Target, a putative beta-lactamase-inhibitor-like, PepSY-like domain-containing protein from Cellulophaga: MLYAAIESKQDLPGKKILESFEIKFPEALYATWTLKNNTIWEASFLWEKKEHTALFSSGGQWIETHSYLPLGTVPMVVQKKFNKDYPRNQVKHIFILRKPEGVFYEFLIRLGNKQYKVRYNSNGEMKEQLFV

Starting binder, a nanobody: EVQLQESGGGLVQAGGSLRLSCAASGRTFGILSMGWFRQAPGKEREFVAEITWFDGNTYYADSVKGRFTISRDNAKNTVYLQMNSLKPEDTAVYYCAAEAGMVTLEEYWGQGTQVTVSS

In silico complex, binder last:
């Protein structure tokens, strides 16, 4: 996958953020940055052969990282709870979400014309459900 | 930004077939899925078919299952919708759509291509 050169101008975060990024994700490739809500920097990059998206505060603190998980690779306790909560749904994607407080699993599901993001912690407790 | 360009629409008799194509260009990093929606005059836009980018899983609206097939060519960033056994009720503008982003989902839409199925 290639980032297209059509984005002719890319703001870069300051030195603190770039240093934090390099420490957190050594040898990351193809990073591109987007400033969100004037306060949060989002990096999209290839690291350890997988696509990741990571968020950093303006002060350089790592906030969270999302990466793709293949279907069927979440912990069994999470999968069982999800199946009970959402029987016979259409799971489009699963993401692993890493935050300082722990690891979470997000299911992106389609129900008719609507989509939901559902987040579970590693013990199978649902933490969030959002229309997306 | 992701740009989507549809092609392959047109006029066809009931029972016939058409193949739609949608090429993605621009910023294609982080595409999660691509698919098709359609909108007939005076009706809400409705889901038709979708294919996920990493796993290649396909999803279809009940009204098209068995008749439509979505596929992809990742090297060309292109998806295809093979529409067989077309019915007059399939008449609509067909829109290609892409979803991207792991944190915040972003939706990108093509301009649409007209499919008209005559009886």
């Amino acid at each position: 996958m290639l980032y297209a050169a059509i984005e002719s101008k890319q703001d870069l975060p300051g030195k603190k953020i770039l240093e934090s990024f390099e420490i957190k994700f050594p040898e990351a490739l193809y990073a591109t940055w987007t400033l969100k809500n004037n306060t949060i920097w989002e990096a999209s990059f290839l690291w350890e052969k997988k696509e990741h998206t990571a968020l950093f505060s303006s002060g350089g603190q790592w906030i969270e990282t999302h990466s793709y998980l293949p279907l069927g690779t979440v912990p069994m306790v999470v999968q069982k709870k999800f199946n009970k909560d959402y029987p016979r749904n259409q799971v489009k994607h699963i993401f692993i979400l890493r935050k300082p407080e722990g690891v979470f699993y997000e299911f992106l599901i389609r129900l008719g014309n609507k989509q939901y993001k559902v987040r579970y912690n590693s013990n199978g407790e649902m933490k969030e459900q959002l229309f997306v | 930004e992701v740009q989507l360009q549809e092609s392959g629409g047109g006029l066809v008799q009931a029972g016939g077939s058409l193949r739609l194509s949608c090429a993605a260009s621009g910023r294609t990093f982080g595409i999660l899925s691509m698919g098709w929606f359609r909108q007939a005059p005076g009706k809400e836009r409705e889901f038709v078919a979708e294919i996920t980018w990493f796993d290649g899983n396909t999803y279809y609206a009940d009204s098209v299952k068995g008749r439509f097939t979505i596929s992809r060519d990742n090297a060309k960033n292109t998806v295809y919708l093979q529409m067989n056994s077309l019915k007059p009720e399939d008449t609509a503008v067909y829109y290609c759509a892409a979803e991207a982003g792991m944190v915040t989902l972003e939706e990108y839409w093509g301009q649409g291509t007209q499919v008209t199925v005559s009886s």

The site lies mainly across the target's strands and mixes charged, aromatic and aliphatic side chains. Nanobody numbering is sequential, and every change is in the nanobody. All structures and shifts in binding here are predictions, with nothing measured. Each candidate is built on and compared with the incumbent, the best design so far.

Q: What follows from F29S in CDR1 with F54M in CDR2?

A: The pair is predicted to be tolerated, and the incumbent stays. Ser29 gives up the phenylalanine's contacts with target Tyr3, Ser44, Phe45 and Glu51. Met54 keeps target Tyr68 but loses Glu51. Neither ring seems essential.

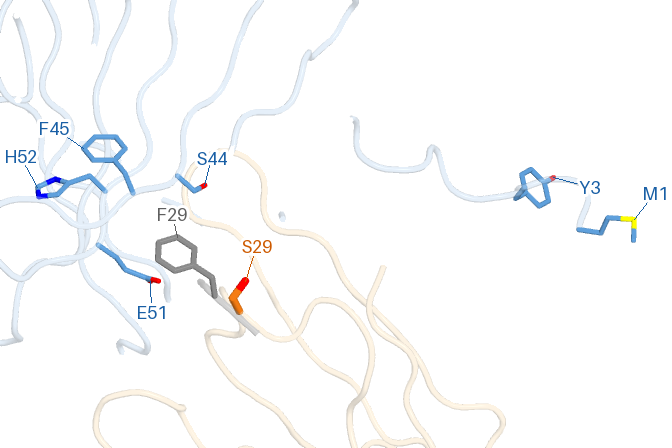
F29S near target Tyr3, Phe45 and Glu51, with the old side chain gray, the new one orange and target residues blue. Each close-up shows one of several predicted models, with close polar atoms joined by dashes; the text counts only contacts that most of the models share.

Q: How does L32I in CDR1 fare?

A: It ranks level and is not kept. Ile32 retains the backbone hydrogen bond to target His93 and trades target Phe95 for Tyr68, plausibly an even exchange of aromatic neighbors.

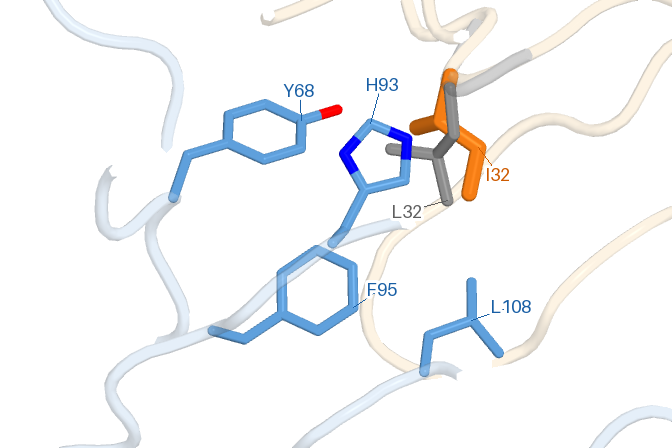
L32I beside target Tyr68, His93 and Phe95.

Q: What about L32T in CDR1 with T52H in CDR2?

A: The calculation disfavors this candidate. Thr32 makes the same contacts as isoleucine did, while binder His52 leaves target His93 and hydrogen-bonds to the backbone of target Lys92. The nanobody shifts, and its Asp55 loses a hydrogen bond to target Tyr68. The larger histidine may fit poorly, but neither change is tested alone.

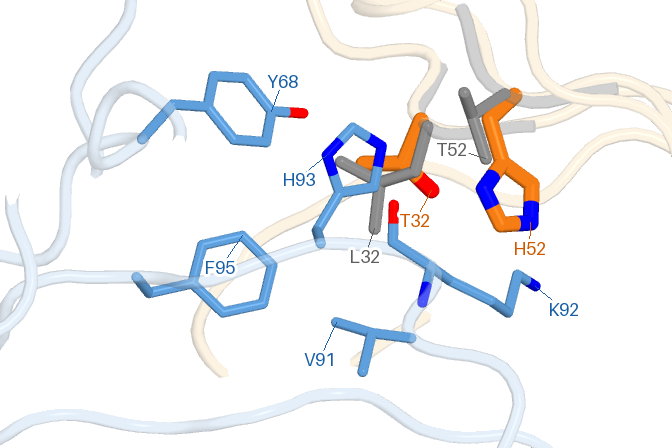
L32T and T52H with target Tyr68, Lys92 and His93.

Q: And T52P alone?

A: The ranking hardly moves, so the incumbent stands. Pro52 only grazes target His93, and binder Glu106 loses its salt bridge to target Lys36. Both contacts appear dispensable.

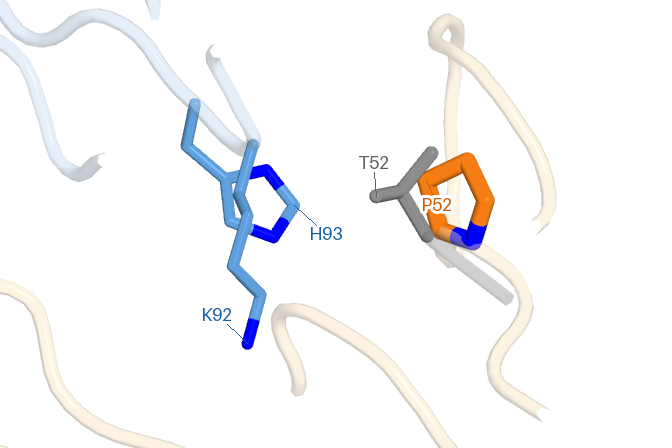
T52P beside target Lys92 and His93.

Q: What does E107R do in CDR3?

A: It is predicted to be advantageous and becomes the incumbent. The contacts do not explain why: Glu107 has no lasting partner on the target, and Arg107 sits near target Arg110, which should repel it.

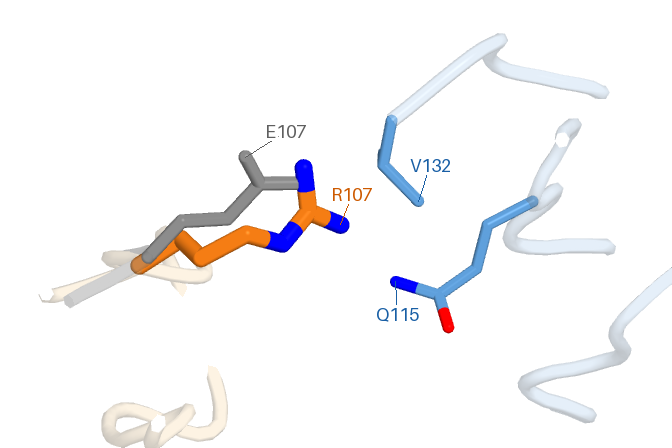
E107R with target Gln115 and Val132.

Q: How do S33D in CDR1 and V103T in CDR3 compare?

A: This candidate ranks higher, and both changes carry forward. Where serine merely brushed the target, Asp33 forms a salt bridge with target Lys92 and a hydrogen bond to His93. Thr103 gives up valine's contact with target Thr53, but keeps the backbone bond to target Lys117 and adds a hydrogen bond to His66. Binder Trp53 also gains a bond to target Tyr68. Better polar pairing probably helps, though the credit cannot be divided.

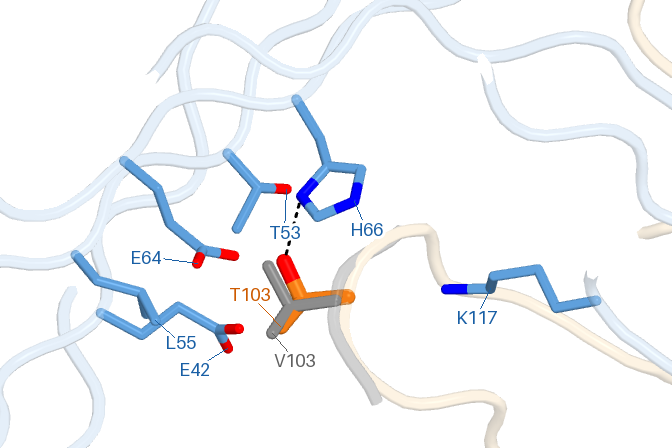
V103T among target Thr53, Leu55, His66 and Lys117.

Q: What comes of F54R in CDR2?

A: The calculation shows no preference, and Phe54 stays. Arginine keeps target Tyr68 and swaps the ring's contacts with target Leu69 and Pro70 for a salt bridge to Glu51. Binder Trp53 loses hold of that tyrosine, perhaps offsetting the new charge pair.

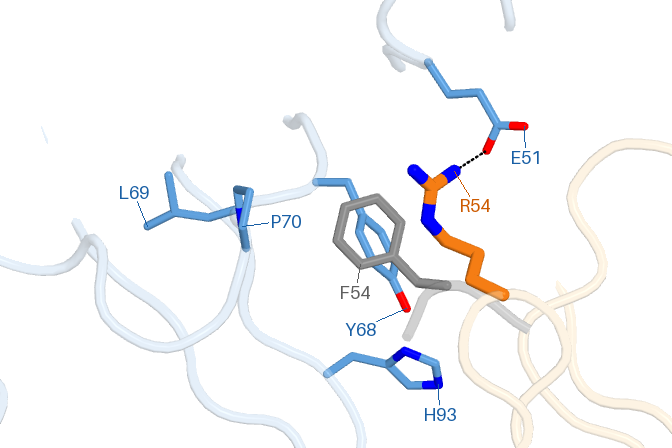
F54R near target Glu51, Tyr68, Leu69 and Pro70.

Q: Suppose F54R comes with D55Q?

A: The pair ranks alongside the incumbent, which remains. Arg54 behaves as before. Asp55 only skims target Pro70 and Leu71, and Gln55 only skims target Lys92, so little seems at stake in this exchange.

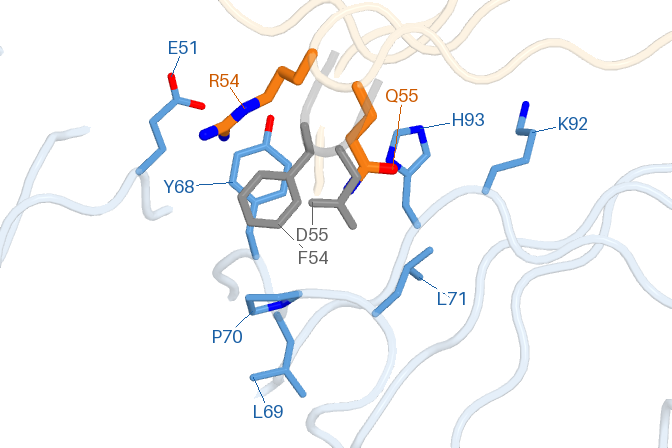
F54R and D55Q with target Glu51, Tyr68, Pro70 and Lys92.

Q: What is the effect of L105E in CDR3?

A: It is predicted to be severely damaging and is dropped. Leu105 rests against target Leu108 and Val132, whereas glutamate finds no stable partner. Binder Thr103 also loses its bonds to target His66 and Lys117. A charge likely cannot settle on this hydrophobic patch, loosening the neighboring stretch of loop.

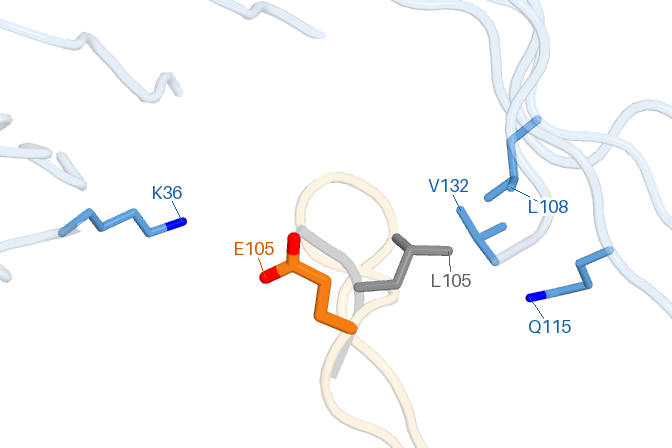
L105E beside target Leu108 and Val132.

Q: Where do T58E and Y59L in CDR2 leave the design?

A: It is expected to be a stronger binder and takes over as incumbent. Glu58 just reaches target Gln90, where threonine had no contact. Leu59 keeps target Gln90 and Lys92 and adds Arg110, but lacks tyrosine's hydrogen bond to the target's Val91 backbone. Binder Asn57 now makes that bond, and the backbone of binder Tyr60 bonds to target Gln90. The smaller leucine may let this segment settle closer, though Glu58 could contribute too.

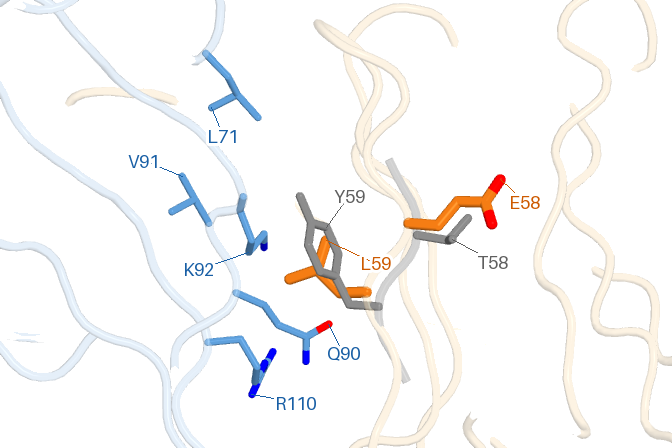
Y59L and T58E near target Gln90, Val91, Lys92 and Arg110.

Q: How does F54V with D55F in CDR2 turn out?

A: It ranks lower and is set aside. Val54 retains target Tyr68 but loses Leu69 and Pro70. Phe55 touches target Pro70, but forfeits the hydrogen bond that Asp55 makes to the target's Leu71 backbone in this incumbent. Binder Trp53 also loses its bond to target Tyr68. The combined loss of packing and polar contacts may be the cost.

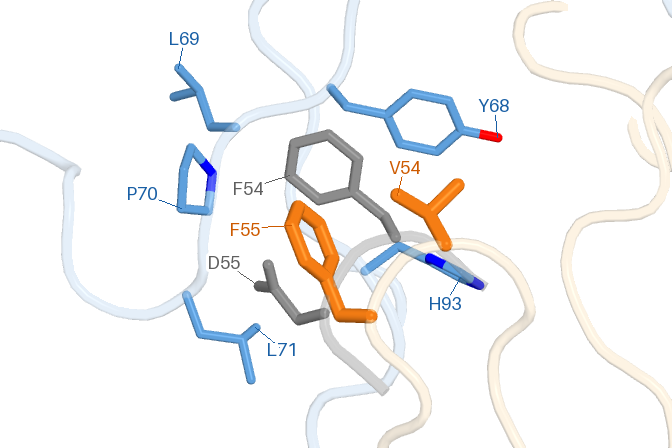
F54V and D55F along target Tyr68, Leu69, Pro70 and Leu71.

Q: What of L59M in CDR2 with T103I in CDR3?

A: By the model, this candidate is less likely to bind, and the incumbent holds. Met59 has the same partners as leucine. Ile103 adds contacts with target Thr53 and Leu55 but cannot hydrogen-bond to His66. That missing hydroxyl is a plausible cause, although binder Trp53 again loses its bond to target Tyr68.

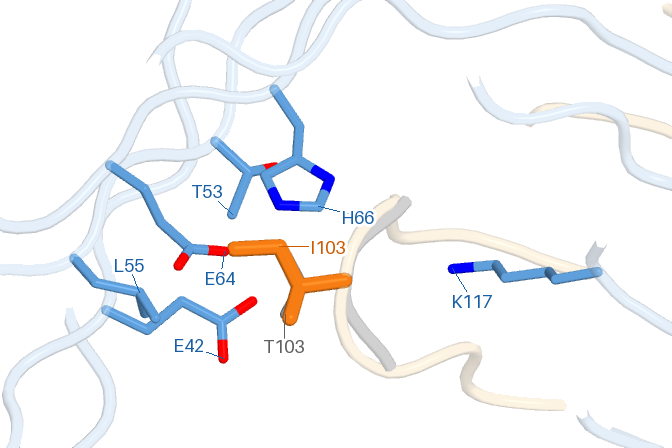
T103I among target Thr53, Leu55 and His66.

Q: And the reversions L59Y and T103V?

A: They are expected to give a weaker binder and are not kept. Tyr59 regains its bond to the target's Val91 backbone but loses Arg110. Val103 touches target Thr53 but lacks the bond to His66, and binder Trp53 slips off target Tyr68. This again suggests a role for the hydroxyl, without isolating it.

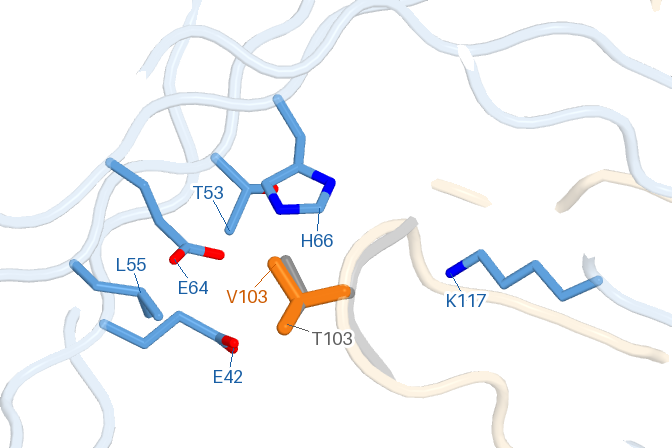
T103V among target Thr53, His66 and Lys117.

Q: What happens with R27S and T28S in CDR1?

A: Predicted binding is about the same, and the incumbent continues. Neither residue at position 27 engages the target, and Ser28 loses threonine's contact with target Tyr3. This edge of the interface seems to contribute little.

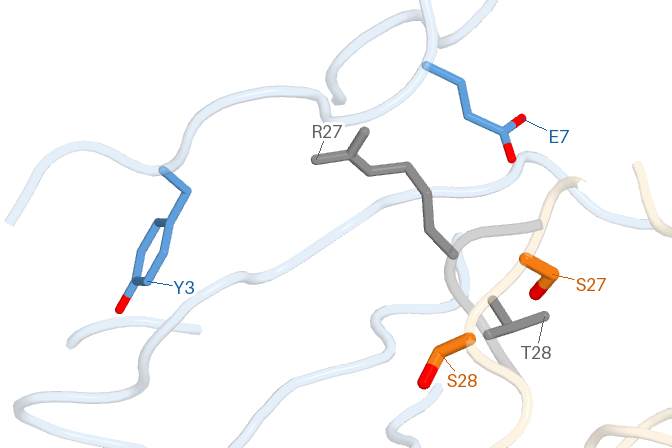
R27S and T28S near target Tyr3 and Glu7.

Q: How does T52P in CDR2 fare with L105I in CDR3?

A: The pair is predicted to be tolerated, with no gain, and is not adopted. Pro52 keeps target Lys92 but loses His93. Ile105 covers target Leu108 and Val132 as leucine does, suggesting that the patch needs hydrophobic character more than one exact shape.

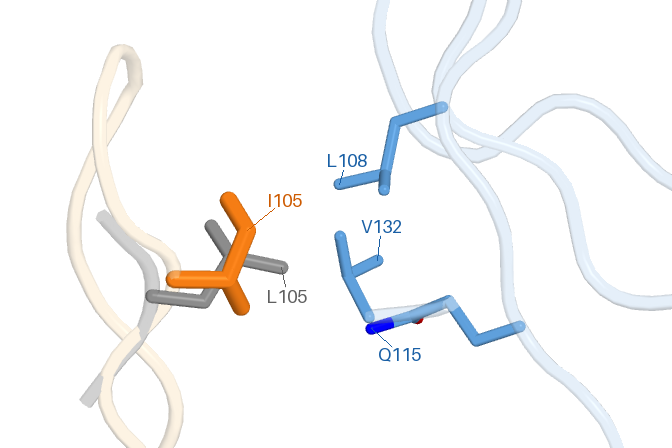
L105I beside target Leu108 and Val132.

The best design carries S33D, T58E, Y59L, V103T and E107R. It ranks far higher than the start, with a confidently predicted interface.

Its sequence: EVQLQESGGGLVQAGGSLRLSCAASGRTFGILDMGWFRQAPGKEREFVAEITWFDGNELYADSVKGRFTISRDNAKNTVYLQMNSLKPEDTAVYYCAAEAGMTTLERYWGQGTQVTVSS

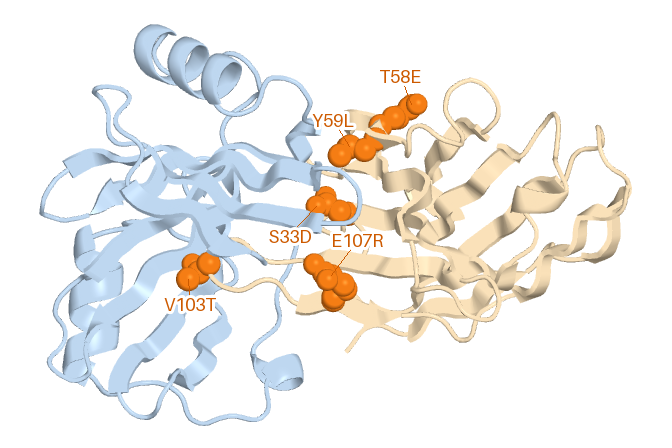
The final complex, with the target pale blue, the binder pale orange and side chains that differ from the start as orange spheres.

The predictions favor an aliphatic side chain at binder position 105, against target Leu108 and Val132. They also favor a design that surrounds target Lys92 with acids, here binder Asp33, Glu50 and Glu99. Binder Met102, never varied, spans the target's strands and joins Thr103 in backbone bonds to target Lys117.

Evidence from paired changes points to a small hydroxyl side chain at binder 103 for target His66, and to leucine at binder 59, alongside Glu58, for target Gln90, Lys92 and Arg110. Binder Arg107 is favored for reasons the contacts leave open, while positions 27 to 29 appear permissive and 54 accepts methionine or arginine.

Above all, the calculations advise against an acid at binder 105. They also disfavor Thr32 with His52, Val54 with Phe55, and both pairings that put a purely hydrophobic side chain in place of Thr103.